User: How can a nanobody grip a small, acidic protein at a site where greasy helical side chains lie among charges and polar loops? The target is an acyl carrier protein from Alphaproteobacteria.

Target: MTDGEALYNITSIVRDQLDDEAIVLDMDTVATSVEGWDSLSHVRIMIAVEEEFGVKFRTSEIAGLKNVGDLVRLVKNRD

Starting nanobody: QVQLQESGGGSVQPGGSLTLSCAASGYDIILVTTGWFRQAPGKENEGVAAIEFFPFGTTYADSVKGRFTISRDNAKDTVYLRMNSLKPEDTAIYYCASEAFVRGEYEFYDYWGQGTQVTVSS

Computed backbone of the complex, before any changes:
Amino acid sequence: MTDGEALYNITSIVRDQLDDEAIVLDMDTVATSVEGWDSLSHVRIMIAVEEEFGVKFRTSEIAGLKNVGDLVRLVKNRD
Amino acid sequence: QVQLQESGGGSVQPGGSLTLSCAASGYDIILVTTGWFRQAPGKENEGVAAIEFFPFGTTYADSVKGRFTISRDNAKDTVYLRMNSLKPEDTAIYYCASEAFVRGEYEFYDYWGQGTQVTVSS
């Protein structure tokens, strides 16, 4: 799975969770810069990513997310 | 059944220190927005400090600013209140409360602890 494939799937999840199909993400996007991405939706997004990619994040990983690229790396480094 | 559990209360002399802990007992829980509140006999409930999981942030009541520190250990999913320079006026029952995510139910709930007594007297 490439960075681009992971990013595409994560973008689809974020759009669904925030109910905003216009959202565009890249590897440097900071979560808090995205409208609607707050503490509660952050948890929903991270759990939805867990379900899509078949992974489980530690609470420290959820809390420490700096940008979308961190999330891409988290899902790829689980094999 | 999820429950918040406070610990670390007790009696100290003025100027002493205590650290309170707040942890969820139960299944796979993420504490998202957690606060400490206190109530002395005959007084209204007062917010003391709060900590936000993401993005990280802390707030304090003016009466405790500079003396109390709220923190969390994400590995243990536990929130702490370190209380320094304690005064008789800090005597109260201290409660933690949190909006928490329950993974098995895929939902947020509001939880309160039972309270822990802090007594500051000579």

Expert: It has to cover the nonpolar surface without stranding polar groups. At the start, the binder's CDR3 lies over target L40, V43 and I47, with salt bridges to R44 and E50. CDR2 meets the region around target S39, H42 and I62, and CDR1 reaches L40 and K56. Numbering runs sequentially along each chain, without an antibody scheme. All structures and changes in binding here are predictions, not measurements.

User: Each round is compared with the best design so far, the reference. What does P55→V/F108→W do to the starting binder?

Expert: It is predicted to bind more weakly. In CDR3, F108 lies against target L40, V43 and R44, and the larger tryptophan loses R44. In CDR2, valine only grazes target T32, where proline sat snugly. Either replacement could be responsible.

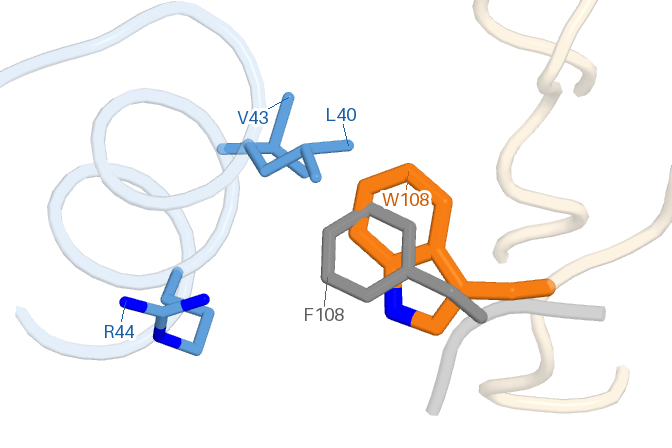
F108→W beside target L40, V43 and R44, with the old side chain gray, the new one orange and target residues blue. In every panel, a dashed line is a polar contact in that particular model; a bond that most other predictions lack is treated as absent in the text.

User: What about I30→L/F53→G?

Expert: The modelled interface deteriorates sharply, and no reliable pose emerges. I30 in CDR1 only skims the target, but F53 covers target V43, T59, I62 and A63. Stripping that side chain from a largely nonpolar patch is the likelier cause, though it isn't isolated.

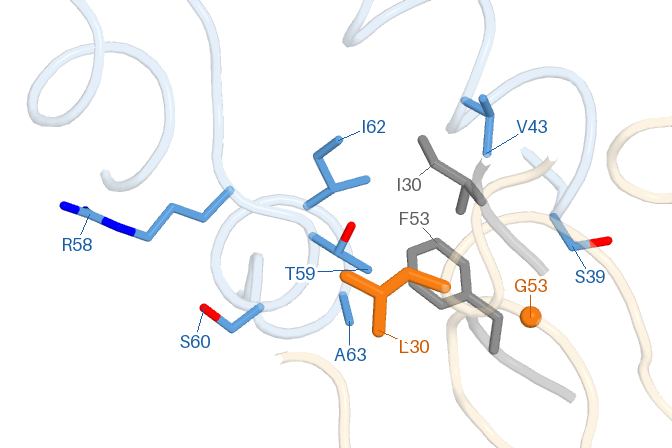
F53→G/I30→L laid onto the earlier pose, near target V43, T59, I62 and A63.

User: And T33→N/F101→Y?

Expert: The modelled interaction is about the same, so the reference stays. In CDR1, asparagine turns a faint contact with target S39 into a hydrogen bond. In CDR3, tyrosine covers target V43 and I47 as phenylalanine does, suggesting room for a hydroxyl if the ring remains.

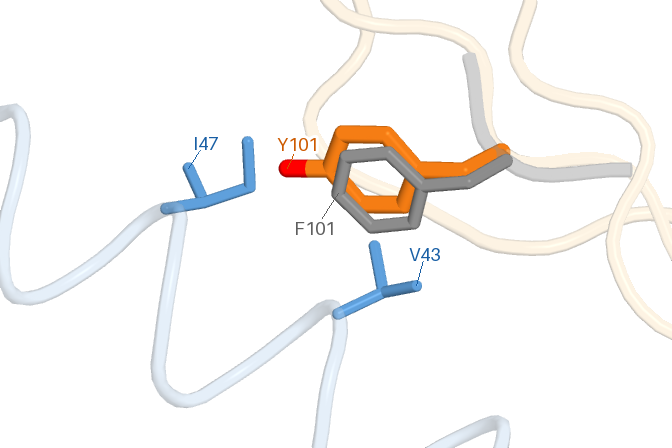
F101→Y beside target V43 and I47.

User: How does F53→M/F101→G/R103→W/F108→Y fare?

Expert: It is predicted to bind far more weakly, with no dependable pose. The replacements alter three rings that meet target V43, erasing one entirely. They also remove R103, which pairs with target E50 and hydrogen-bonds to the backbone of target F57. The blame can't be divided.

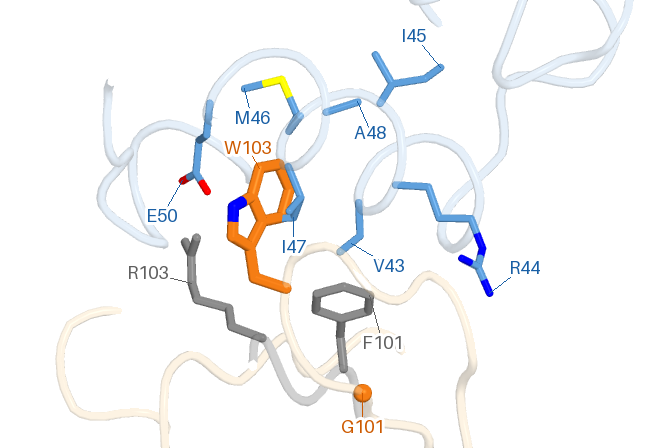
R103→W/F101→G laid onto the earlier pose, near target V43, I47 and E50.

User: What happens with A100→V/Y106→K in CDR3?

Expert: The modelled interface improves, and this becomes the reference. Y106 rested against target I47, whereas lysine forms a salt bridge with target E51 at the acidic edge of the site. That pairing plausibly explains the gain. Position 100 has no lasting target contact either way, though valine could influence the loop's shape.

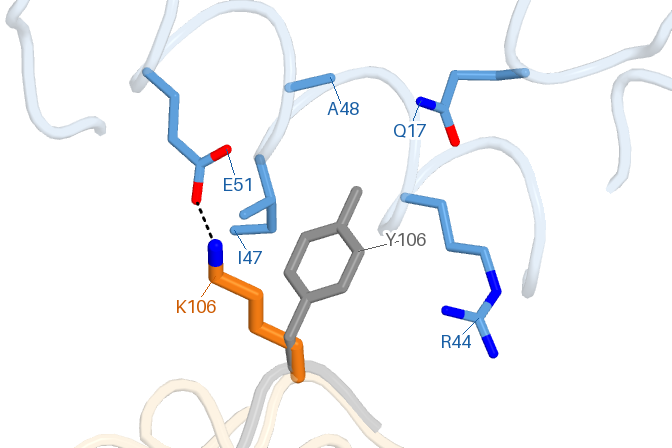
Y106→K near target I47 and E51.

User: What about F53→I/F54→L in CDR2?

Expert: The modelled interaction gets stronger, so both replacements carry forward. Isoleucine keeps target V43, I62 and A63 and trades T59 for S39. Leucine stays against target H42 but moves from A31 and L65 to D38 and S39. In CDR1, I30 and V32 settle against target V43, although the salt bridge from binder E107 to target R44 goes. Smaller nonpolar side chains may let the loops seat more closely.

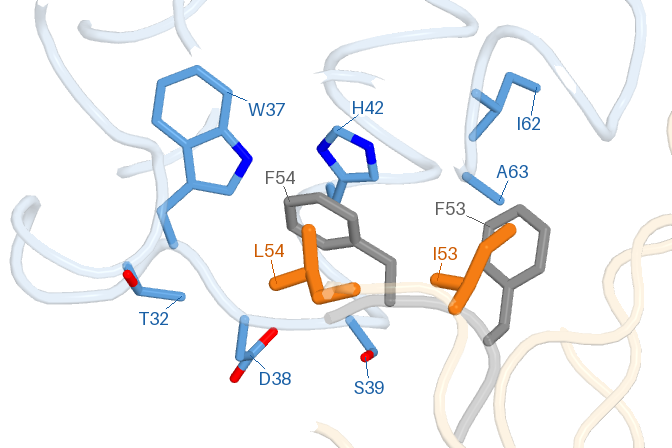
F54→L/F53→I among target D38, S39, H42, I62 and A63.

User: And T33→N/T34→S in CDR1?

Expert: The modelled interface deteriorates badly, leaving the pose uncertain. T33 only brushes target S39 and T34 has no steady partner, so contacts don't explain it. Since N33 was tolerated earlier, T34 may support the binder's own fold, but the background has changed too.

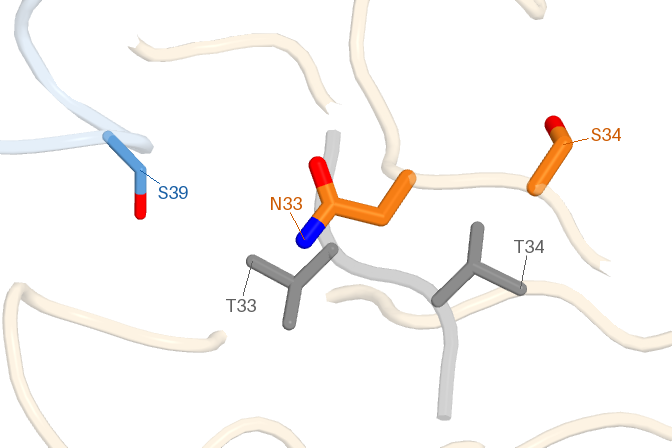
T33→N/T34→S near target S39.

User: What does V32→L/F108→Y do?

Expert: The binder is predicted to bind much more weakly, and can't be placed with confidence. Its V32 touches target S39, L40 and V43, while F108 covers L40, V43 and R44. Both replacements add bulk over the same helix, so crowding or a poorly accommodated hydroxyl could be the trouble.

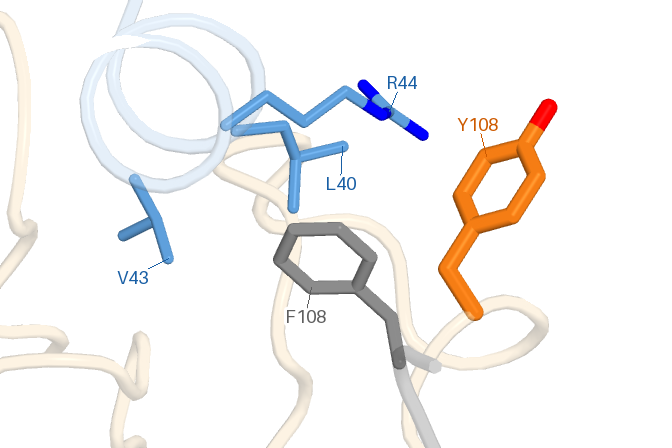
F108→Y laid onto the earlier pose, beside target L40, V43 and R44.

User: How about L54→E/F101→L?

Expert: The modelled interaction gets much weaker. Glutamate leaves target D38 and S39 and only grazes H42, A63, L65 and K66, perhaps repelled by D38. Leucine at 101 keeps target V43 but swaps I47 for L40. Binder K106 also loses its bridge to target E51, and F108 loses target R44, so both loops are disturbed.

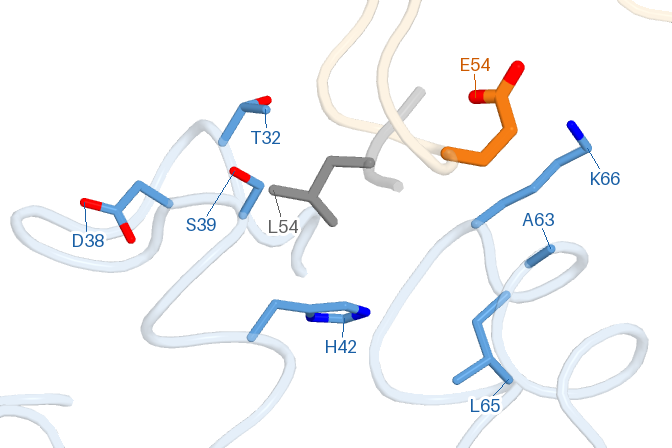
L54→E near target D38, S39, H42 and K66.

User: And T33→K/L54→I/R103→S/F108→I?

Expert: The modelled interface deteriorates greatly. Serine at 103 gives up the links to target E50 and F57, and isoleucine at 108 retains only target L40. I54 keeps target H42 and makes a backbone hydrogen bond to S39, while K33 finds no steady partner. The shortened CDR3 side chains are the likeliest culprits.

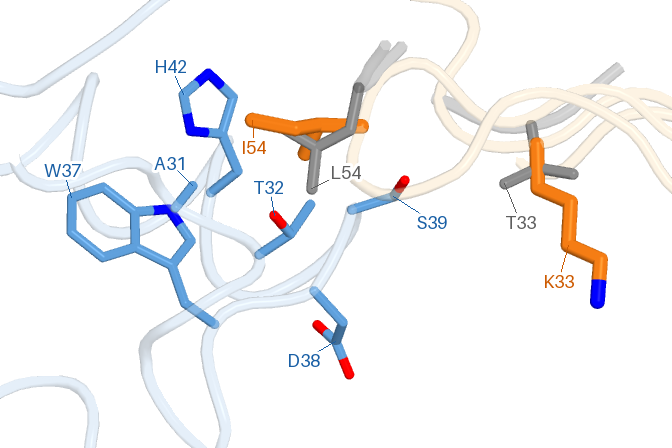
L54→I/T33→K near target D38, S39 and H42.

User: What comes of D28→Y/T33→N/L54→T/F101→M?

Expert: It is predicted to bind far more weakly, without a trustworthy pose. Tyrosine can't keep the salt bridge from D28 in CDR1 to target K56. Threonine offers target H42 less nonpolar surface than leucine, and methionine replaces the ring over target V43 and I47. Any of these could contribute.

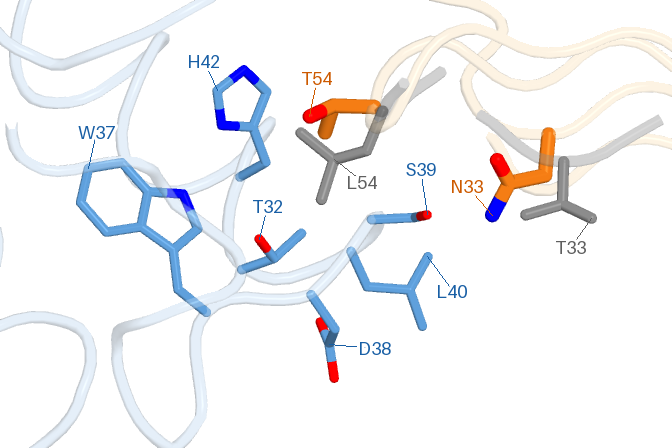
L54→T/T33→N near target D38, S39 and H42.

User: What about E52→D/R103→Y?

Expert: The modelled interaction is essentially unchanged, and the reference stays. In CDR2, the shorter aspartate still hydrogen-bonds to target S39. Tyrosine loses arginine's salt bridge and its bond to target F57, but hydrogen-bonds to E50 and lies against I47 and K56. It also removes a positive charge next to target K56, so gains and losses may cancel.

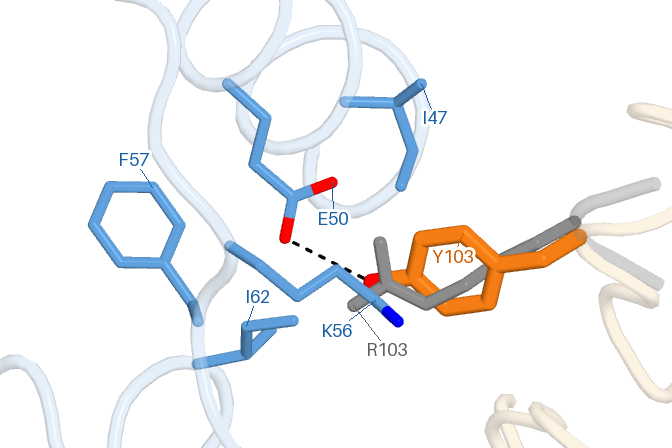
R103→Y among target I47, E50, K56 and F57.

User: And I53→V/G57→R in CDR2?

Expert: The modelled interaction weakens markedly. Valine, one carbon shorter, keeps target S39 and A63 but no longer reaches V43 or I62. A new backbone hydrogen bond between binder L54 and target S39 doesn't compensate. The lost nonpolar contact is a plausible cause, though R57, which has no stable target partner, might strain a loop that had glycine there.

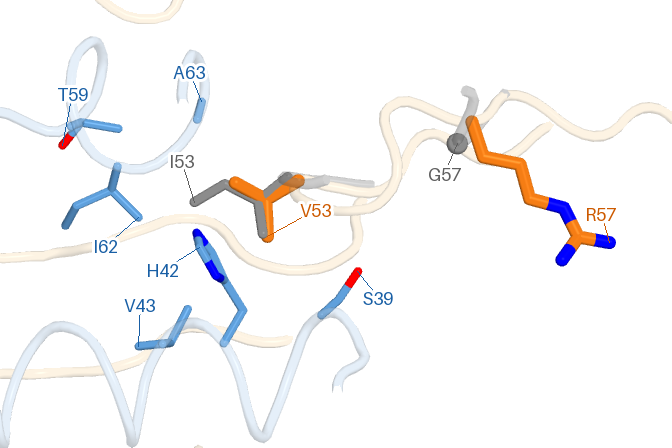
I53→V/G57→R near target S39, V43, I62 and A63.

User: How does T33→N/P55→N/F56→G/E99→L turn out?

Expert: It is predicted to bind more tightly and becomes the reference. In CDR3, E99 only skimmed target L40, while leucine rests against it, a better chemical match. N33 and N55 touch the target lightly, and position 56 has no steady contact before or after. Binder L54 gains target T32, perhaps because CDR2 is more flexible. No single replacement can take the credit.

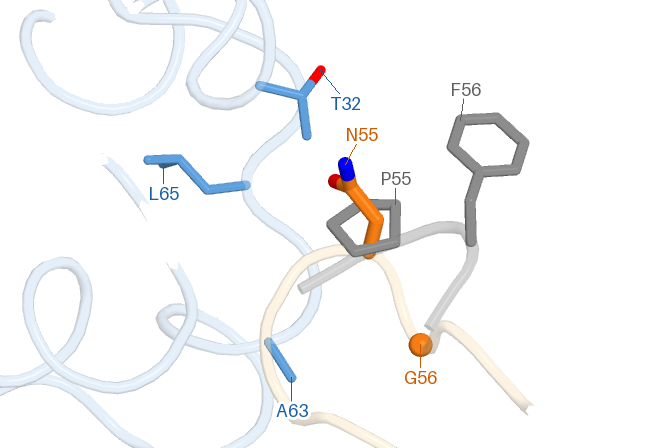
P55→N/F56→G near target T32, A63 and L65.

User: What about N33→S/N55→Q?

Expert: The modelled interface deteriorates. Serine loses the light contacts with target S39 and L40, and glutamine grazes target H42 instead of T32, A63 and L65. Binder V32 and I53 also slip off target S39, and I30 off V43, despite some new contacts elsewhere. The asparagines may matter mainly by positioning their neighbors.

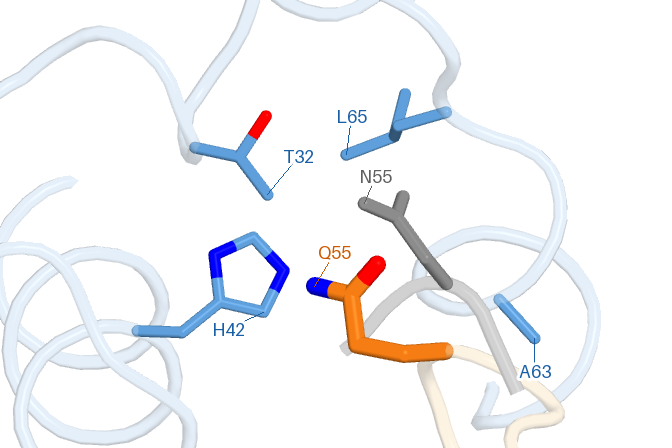
N55→Q near target T32, H42, A63 and L65.

User: And L54→D/F101→S?

Expert: The modelled interaction gets far weaker, and the pose shifts. Aspartate hydrogen-bonds to both the side chain and backbone of target S39, but loses T32 and D38. Serine scarcely reaches target V43 and I47, and binder K106 parts from target E51. The polar bonds apparently can't repay the lost nonpolar cover.

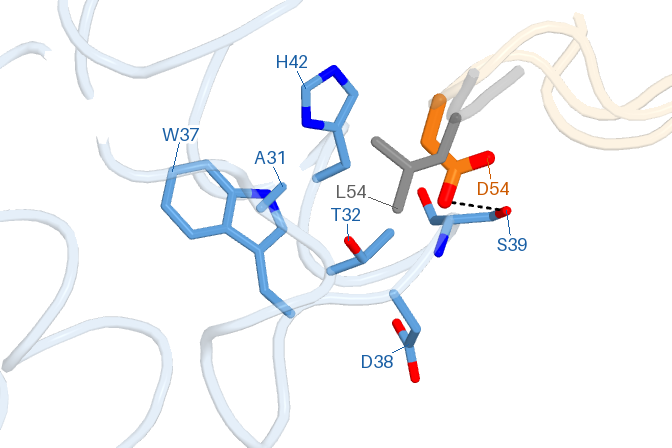
L54→D near target T32, D38, S39 and H42.

User: What does E52→M/F108→I do?

Expert: It is predicted to bind much more weakly. Methionine loses the hydrogen bond to target S39, and I108 again holds only target L40, giving up V43 and R44. Binder I53 loses target S39 and I62, and L54 loses T32. Both the missing polar anchor and the missing ring probably count.

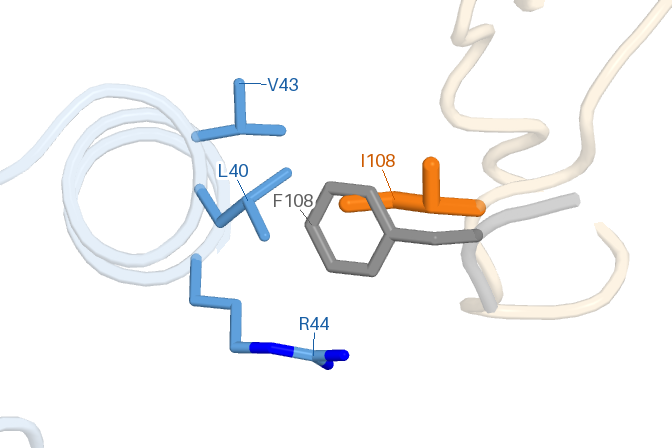
F108→I beside target L40, V43 and R44.

User: How about I30→S/L54→F/F101→M/R103→T?

Expert: The modelled interface deteriorates severely, and no convincing pose remains. The replacements remove I30 and the F101 ring from target V43, and threonine is probably too short to reproduce R103's links to target E50 and F57. Phenylalanine at 54 was compatible with the starting pose, so it need not be the cause.

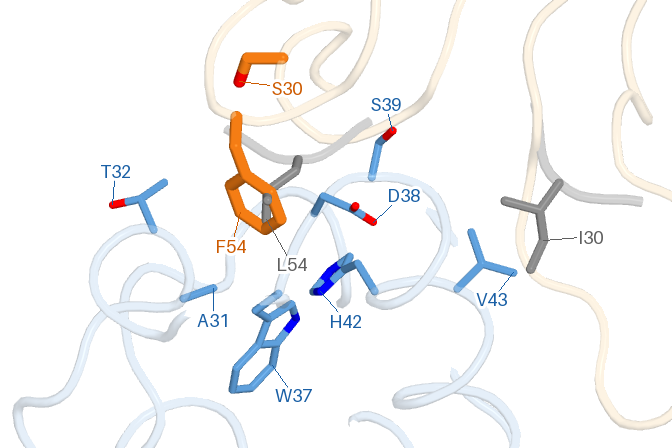
L54→F/I30→S near target S39, H42 and V43.

User: Which design is best overall, and what does this target want?

Expert: The best carries T33→N/F53→I/F54→L/P55→N/F56→G/E99→L/A100→V/Y106→K. It is predicted to bind far more tightly than the start, with a confidently modelled interface.

Final nanobody: QVQLQESGGGSVQPGGSLTLSCAASGYDIILVNTGWFRQAPGKENEGVAAIEILNGGTTYADSVKGRFTISRDNAKDTVYLRMNSLKPEDTAIYYCASLVFVRGEKEFYDYWGQGTQVTVSS

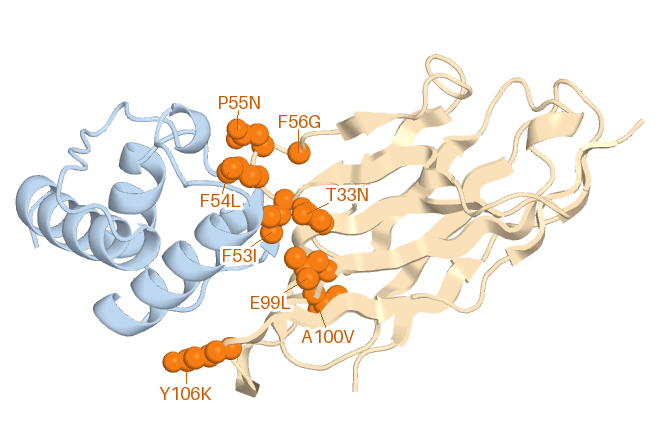
The whole final complex, with the target pale blue, the binder pale orange and side chains that differ from the start as orange spheres.

The predictions favor close nonpolar cover of target L40, V43 and I47, supplied by binder I30, V32, L99, F101 and F108. Position 101 appears to want an aromatic ring, phenylalanine or tyrosine, and 108 does best as phenylalanine. In CDR2, they favor isoleucine at 53, reaching target V43 and I62, and leucine at 54, against target S39 and H42.

Around that core, they favor matched polar partners: an acid at binder 52 for target S39, D28 for target K56, K106 for target E51, and arginine or tyrosine at 103 for target E50.

Designs fare worse in the predictions when they have acids at 54, shrink 53 below isoleucine, lose the ring at 101, put small polar residues at 103 or replace F108. Those replacements all came with others, so these are patterns rather than isolated effects.